# Designing a minibinder against a sensory transduction regulator

The target was a sensory transduction regulator from Actinomycetes.

Target sequence: MSQPPTPQDPAAQPPSAPSPMERQGALTRDLATVLLSSLDLTEQWRHVGAAFLPHGEEWAGRLVITDRDGTSRGGDSVFAADSQITLLLDALQHCTAEQRQAFVSLRLDATRPPEDPDRIALGADLVYDHDPGDFDGLGGIDADYACALVGRVGADRVPDWVRELAAGE

Starting binder sequence: MKKKFKTSLKWFFEYRIKKGKLELESNIAAVIIDRYIDENGKKYAIIFIINFTKKKEKTIEIEL

In silico complex, binder last:
Amino acid sequence: MSQPPTPQDPAAQPPSAPSPMERQGALTRDLATVLLSSLDLTEQWRHVGAAFLPHGEEWAGRLVITDRDGTSRGGDSVFAADSQITLLLDALQHCTAEQRQAFVSLRLDATRPPEDPDRIALGADLVYDHDPGDFDGLGGIDADYACALVGRVGADRVPDWVRELAAGE
Amino acid sequence: MKKKFKTSLKWFFEYRIKKGKLELESNIAAVIIDRYIDENGKKYAIIFIINFTKKKEKTIEIEL
């Protein structure tokens, strides 16, 4: 007496790992989600702008919330090394370094369109090739940060201008 | 060929607020990962797209 064989595929293949670009996108999404969820936003908000700059082992940030009537609130802060925002920024920066070059600053802009107030359009700008400039007083990247970034991700993973700044130009 | 370094990488996300409670979710993200000009002078962009809900990604080319 014989049984028909049951095709048993152990298919022990692990789930596909996310591509580097998918991981970068997911980290950026998670950062934006955490930021927006951490804010005490009223129904009146129209725009959230957030700029993040390296600050030693931490991140300096500027956050501005603009309401429908054009009034703004927010200001500067430093995100502590163990904060969720810093952990996500560090992970995202390391992710970009692994792909080739670490970004040096980041800007998030979330807009709530008036015609569809349940939607939020969000842009994230990872900046690589220049000093991010003055984000309304946040300052820029100095030689001490450039040295720390080179130490964190390696000289081959930073833009040339960062490497030159770390070396004292 | 000259070495090219990124100037910036710009991601775009769409989020929703669920009625009855504040929940944020993004289903789709996109980023331009390259631009080029062909031999005829036509300009193109290569766009990487993620659908987080369906856990799918794709890369498309569009003429600018």

All structures and mutation effects were predicted by computer, not measured.

## The pairing strand and its surroundings

Step 1 made the mutations L9M and E14D in the starting binder, the first template (the best design so far). Binder L9 shared a backbone hydrogen bond with target L126, and E14 formed a salt bridge with target R119. The pair was predicted to be harmless but no better, so the template stayed. Both interactions survived, and M9 rested against target M21 and Y128. These conservative swaps probably preserved the chemistry that mattered.

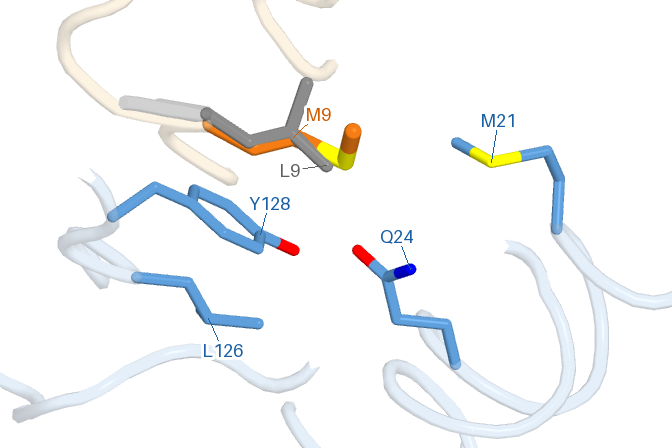
L9M, with the old side chain in gray, the new one in orange, and target M21, Q24, L126 and Y128 in blue. In every panel, a dashed line is a polar contact in that particular model; the description keeps to bonds found in a majority of the models.

Step 2 combined F13I and E57Y. Binder F13 lay against target G25, T28, R29 and L122, while E57 hydrogen-bonded to target S19 near the like charge of target E22. Predicted binding was far weaker, and the variant could not be placed reliably. Isoleucine may have been too small to cover the ring's broad patch, but neither mutation was tried alone.

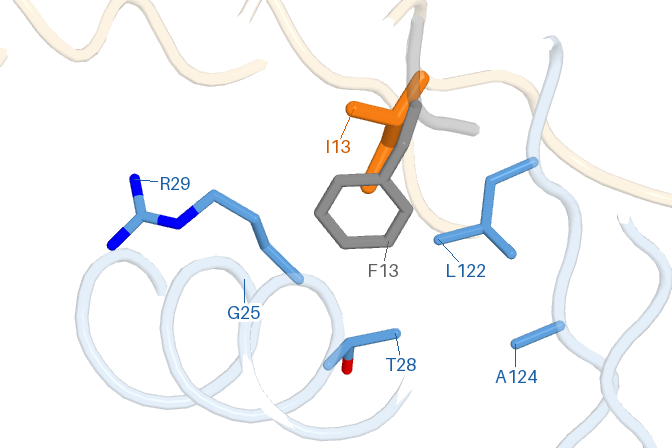
F13I beside target G25, T28, R29, L122 and A124.

Step 3 tried S8T and Y15F. Binder S8 hydrogen-bonded to target D125, and Y15 to target T33 and the backbone of target R29. The variant scored level with the template and was not kept. Those bonds disappeared, but F15 contacted target R29, A32 and L122, and binder K10 gained a salt bridge with target D125, which perhaps compensated.

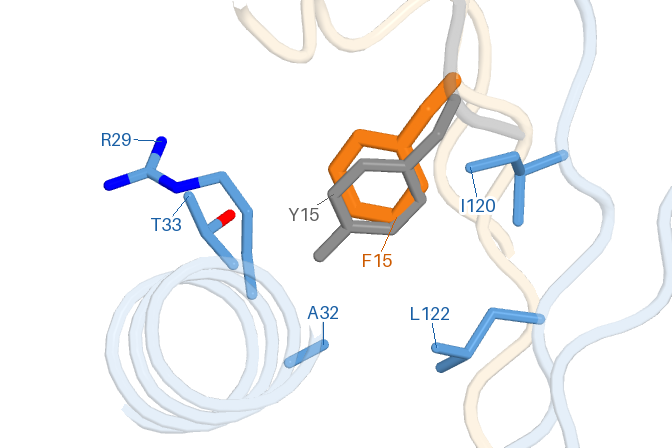
Y15F among target R29, A32, T33, I120 and L122.

Step 4 introduced R16Y and K19Y. Binder R16 only grazed target D118 and R119, and the loop residue K19 had no lasting partner on the target. The pair was predicted to be severely damaging, and no dependable binding arrangement emerged. The sparse original contacts did not explain this, although losing two positive charges near an acidic target loop may have contributed.

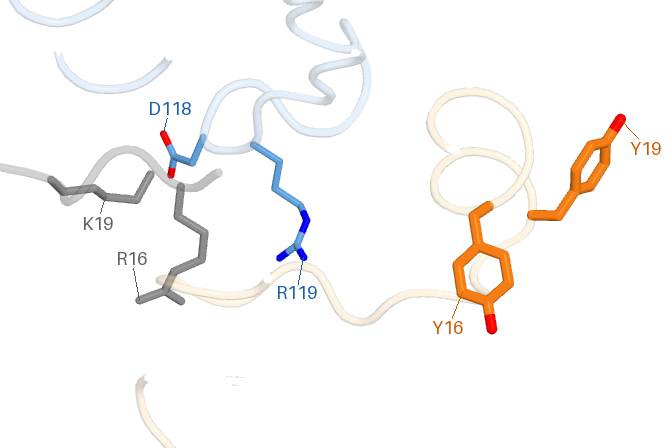
R16Y and K19Y near target D118 and R119, with the variant laid onto the earlier design's pose.

## The second strand and the ends of the first

Step 5 paired E14I with L22Y. Binder E14 held its salt bridge to target R119, while L22, on the second strand, made no consistent target contact. Predicted binding was stronger, and this variant became the template. I14 packed against target R119 and A121, while Y22 reached target L36 and I120 and hydrogen-bonded to target W45. Binder Y15 also gained contact with target L36. Tyrosine plausibly suited this patch by offering both a hydrophobic ring and a polar tip, though this step alone could not divide the credit.

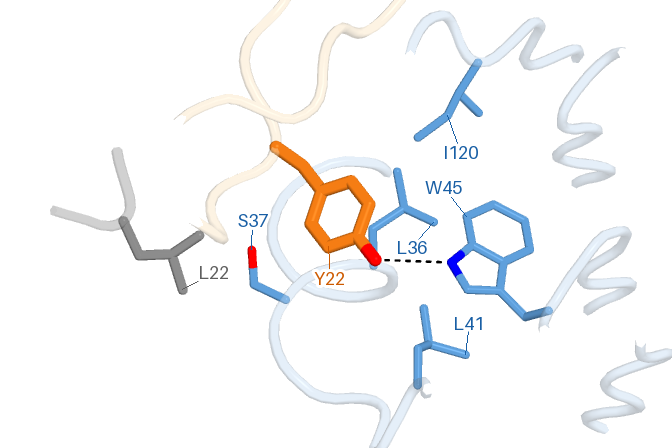
L22Y near target L36, W45 and I120, with the old binder laid onto the new pose.

Step 6 made L9V and V31I. Binder L9 paired with the backbone of target L126 and leaned on target Y128, while V31, on the third strand, brushed target M21. The variant scored far below the template. V9 kept the same contacts and I31 pressed on target M21, but the hydrogen bonds from binder S8 to target D125 and from binder Y15 to the side chain of target T33 were lost. Extra bulk at position 31 may have shifted the interface.

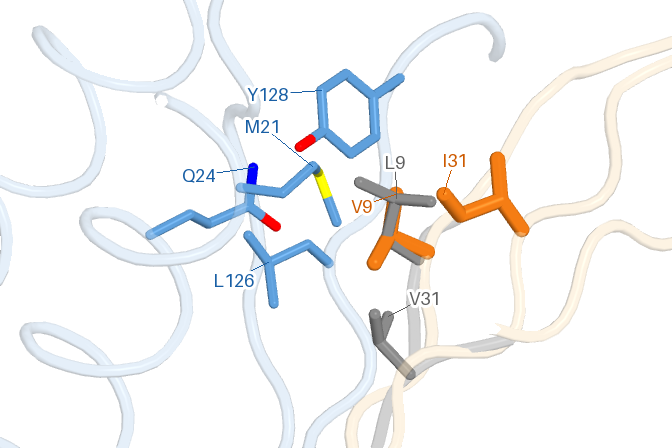
L9V and V31I with target M21, Q24, L126 and Y128.

Step 7 tested Y22L, replacing the ring that touched target L36 and I120 and bonded to target W45. The reversal was expected to reduce affinity. Leucine contacted target T33, L36 and I120 but could not make the hydrogen bond, and binder F13 and Y15 lost some packing. Because I14 stayed, this comparison isolated a benefit of Y22, probably from its reach and its hydroxyl.

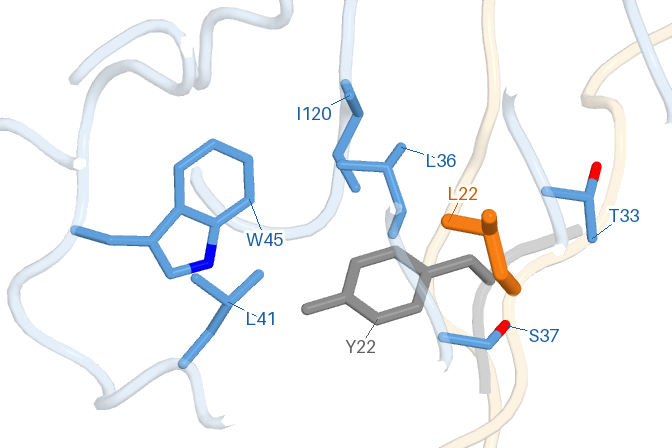
Y22L beside target T33, L36, W45 and I120.

Step 8 placed K6L in the binder's opening loop, where lysine had only skimmed target D129. Predicted binding was essentially unchanged, and the template stayed. Leucine made only glancing contact with target Y128, suggesting that this position contributed little.

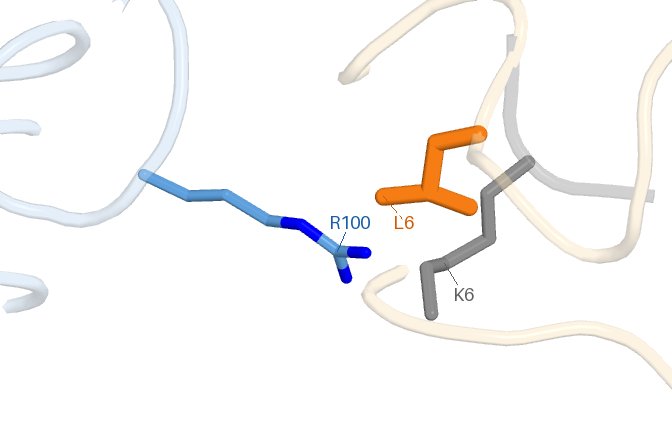
K6L shown with target R100.

Step 9 joined L9V to F12H. Binder L9 contacted target L126 and Y128, while F12 hardly met target L122. Together they were predicted to be harmful. Both new residues kept the old contacts, which left the decline unexplained.

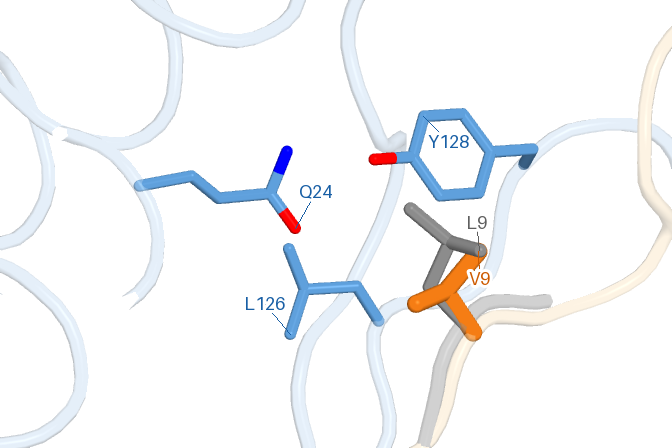
L9V beside target Q24, L126 and Y128.

## Along the target's helix and strand edge

Step 10 made E57S on the binder's fifth strand, where glutamate bonded to target S19 but sat close to target E22. The mutation was expected to enhance affinity, and it joined I14 and Y22 in the template. S57 touched and hydrogen-bonded to target E22, and binder F48 gained contact with that residue too. The likely reason was that a small, neutral hydrogen-bond donor had replaced a repelling negative charge.

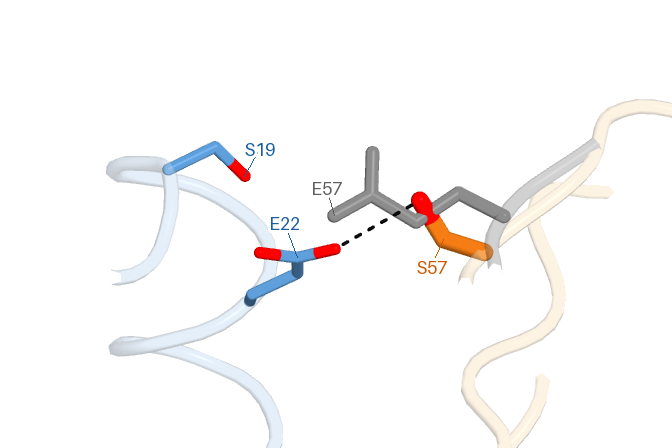
E57S with target S19 and E22.

Step 11 tried L9V alone, at the leucine that paired with target L126 and rested on target Y128. It was predicted to be tolerated, with no gain, and was not adopted. Valine retained both contacts. The losses in steps 6 and 9 therefore probably involved the accompanying mutations or the combinations, although the template had since changed.

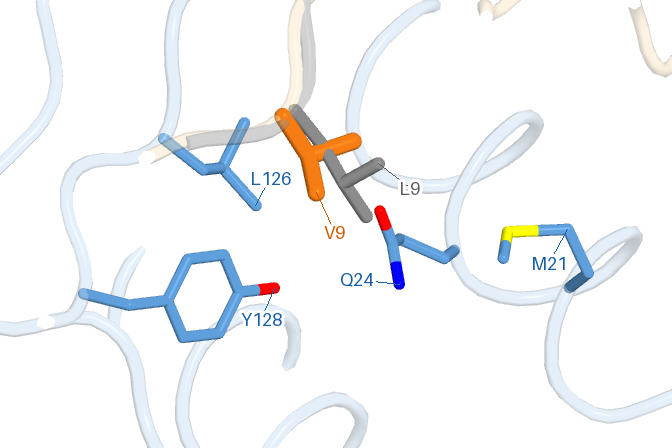
L9V among target M21, Q24, L126 and Y128.

Step 12 introduced Y15L. Binder Y15 nestled among target A32, T33, L36, I120 and L122, with hydrogen bonds to target R29 and T33. Predicted binding weakened. L15 kept only the backbone bond to target I120, and binder Y22 lost its packing against target L36 and I120. The large ring apparently both filled the space between the target's helix and strand and supported its neighbor.

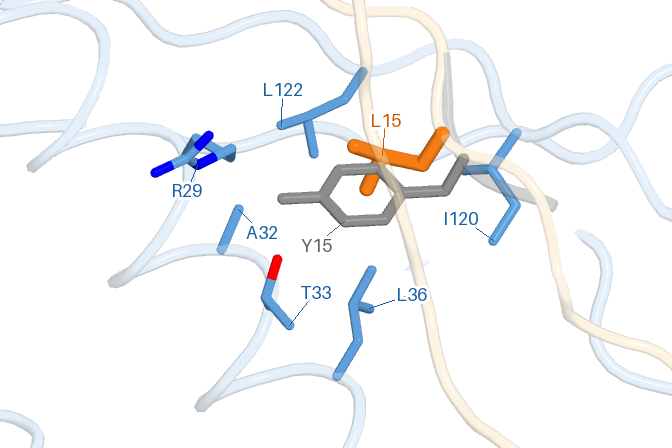
Y15L with target R29, A32, T33, L36, I120 and L122.

Step 13 applied S8T and Y15F to the current template, in which binder S8 bonded to target D125 and Y15 to target R29 and T33. This time the pair scored below the template. F15 preserved most of the ring's packing and T8 touched target D125 and V127, but those hydrogen bonds were gone. The contrast with step 3 suggested that the cost of a mutation depended on the rest of the interface.

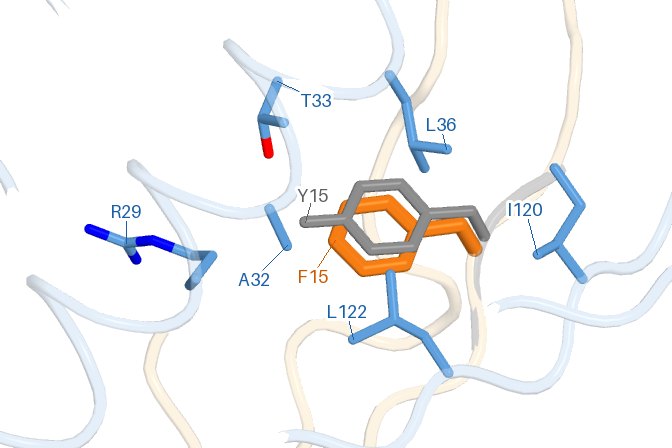
Y15F beside target R29, A32, T33, L36, I120 and L122.

## Binder loops and strand side chains

Step 14 made F5W in the opening loop, where phenylalanine lightly touched target R100 and D129. The change was predicted to be neutral, so F5 remained. Tryptophan spread over target Q101, D129, R157, V158 and P159, but more contact at this margin apparently added little.

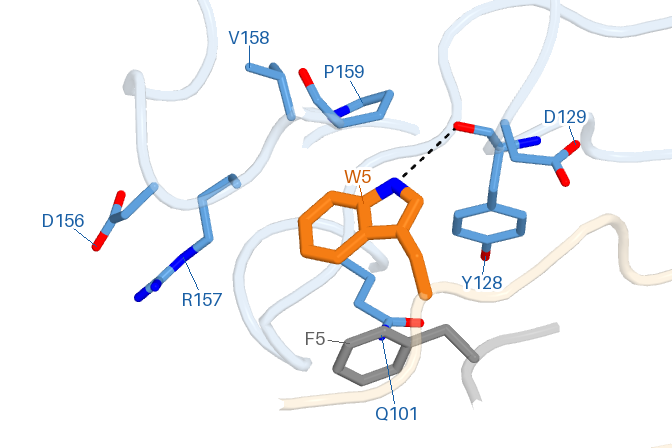
F5W near target Q101, D129, R157, V158 and P159.

Step 15 combined L9V and Y15F. Binder L9 met target L126 and Y128, while Y15 hydrogen-bonded to the target helix at R29 and T33. The combination was expected to lower affinity. Both positions kept their packing and backbone pairing, but F15 lacked the bonds to the helix. Since L9V alone had been tolerated on this template, the missing hydroxyl was the likeliest cause.

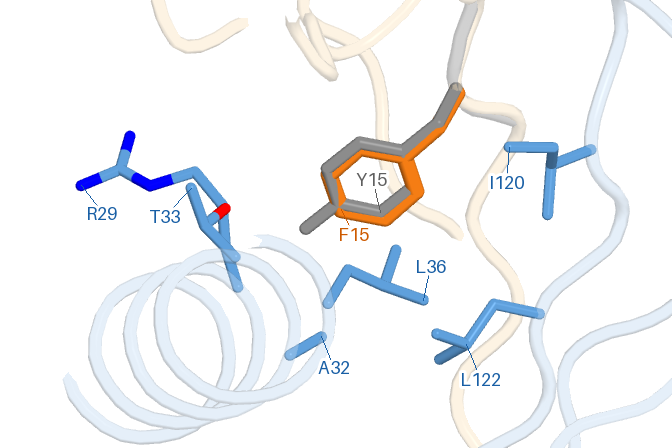
Y15F surrounded by target R29, A32, T33, L36, I120 and L122.

Step 16 tested S8T and F12H. Binder S8 bonded to target D125, and F12 scarcely reached target L122. The variant scored about the same as the template, which was retained. T8 traded the hydrogen bond for packing against target D125, and H12 stayed marginal. This pointed toward Y15F as the liability in step 13, and showed that F12H did not always bring a predicted loss.

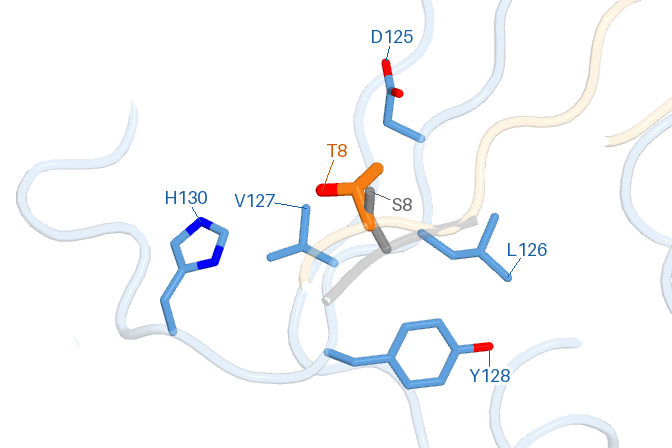
S8T alongside target D125, L126, V127 and Y128.

Step 17 put F52E in a binder loop, where phenylalanine covered target G25, A26 and R29. Predicted binding was much weaker, with no trustworthy placement of the binder. A charged carboxylate was probably a poor substitute for a ring lying over small helix residues, and target E22 may also have repelled it.

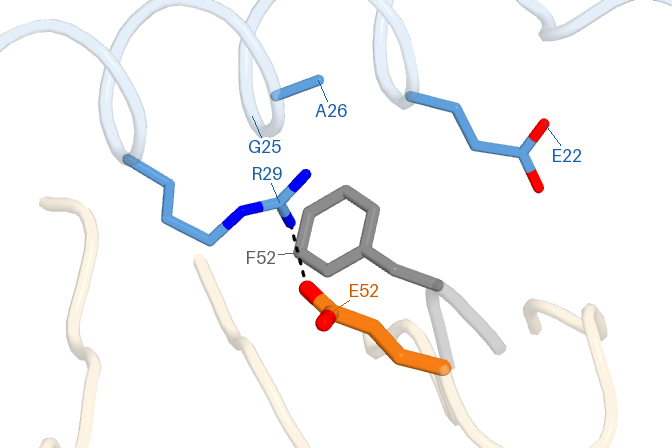
F52E with target E22, G25, A26 and R29.

Step 18 paired I14G with Y22L. Binder I14 lay against target R119 and A121, and Y22 against target L36, W45 and I120. The pair was predicted to be damaging. G14 merely brushed target I120, while L22 touched target T33 and L36 without bonding to target W45. Y22L had already scored below its template alone, so the share due to glycine remained uncertain.

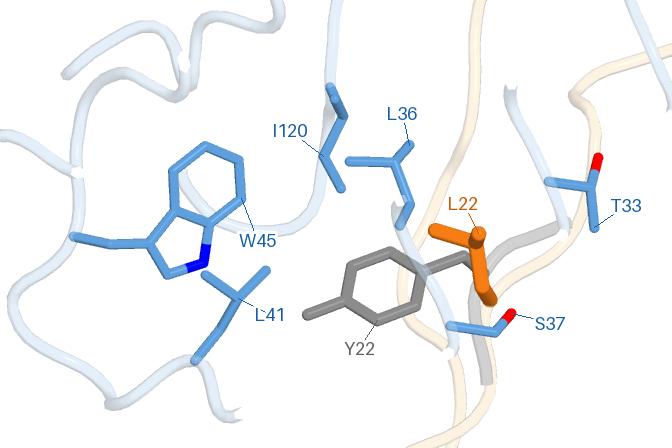
Y22L near target T33, L36, W45 and I120.

## The whole interface

The best design came from step 10 and carried E14I, L22Y and E57S. It scored far above the starting binder, and its interface was predicted with confidence.

Final binder sequence: MKKKFKTSLKWFFIYRIKKGKYELESNIAAVIIDRYIDENGKKYAIIFIINFTKKKSKTIEIEL

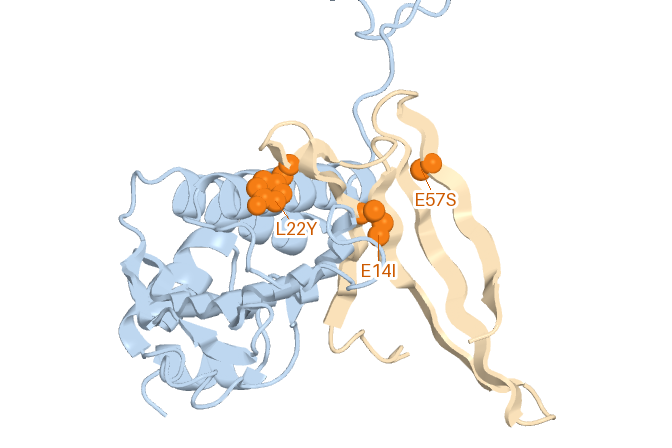
The final complex, with the target in pale blue, the binder in pale orange and the side chains changed by E14I, L22Y and E57S as orange spheres.

The predictions favored a binder whose residues 7 to 17 paired backbone to backbone with target residues 118 to 128, while aromatic side chains at binder positions 11, 13, 15 and 52 covered the adjacent helix. Tyrosine was preferred at binder position 15, where it bonded to target R29 and T33, and at position 22, where it reached target W45. A small, neutral hydrogen-bond donor suited position 57, opposite target E22. Isoleucine fitted position 14, though its own benefit was never isolated, and positions 5, 6, 8 and 9 accepted some substitutions without gain.

The predictions argued against removing either tyrosine's ring or the hydroxyl of Y15, and against negative charge at binder positions 52 and 57. F13I, E57Y, V31I, R16Y and K19Y also warranted caution, although each was seen only within a strongly disfavored pair.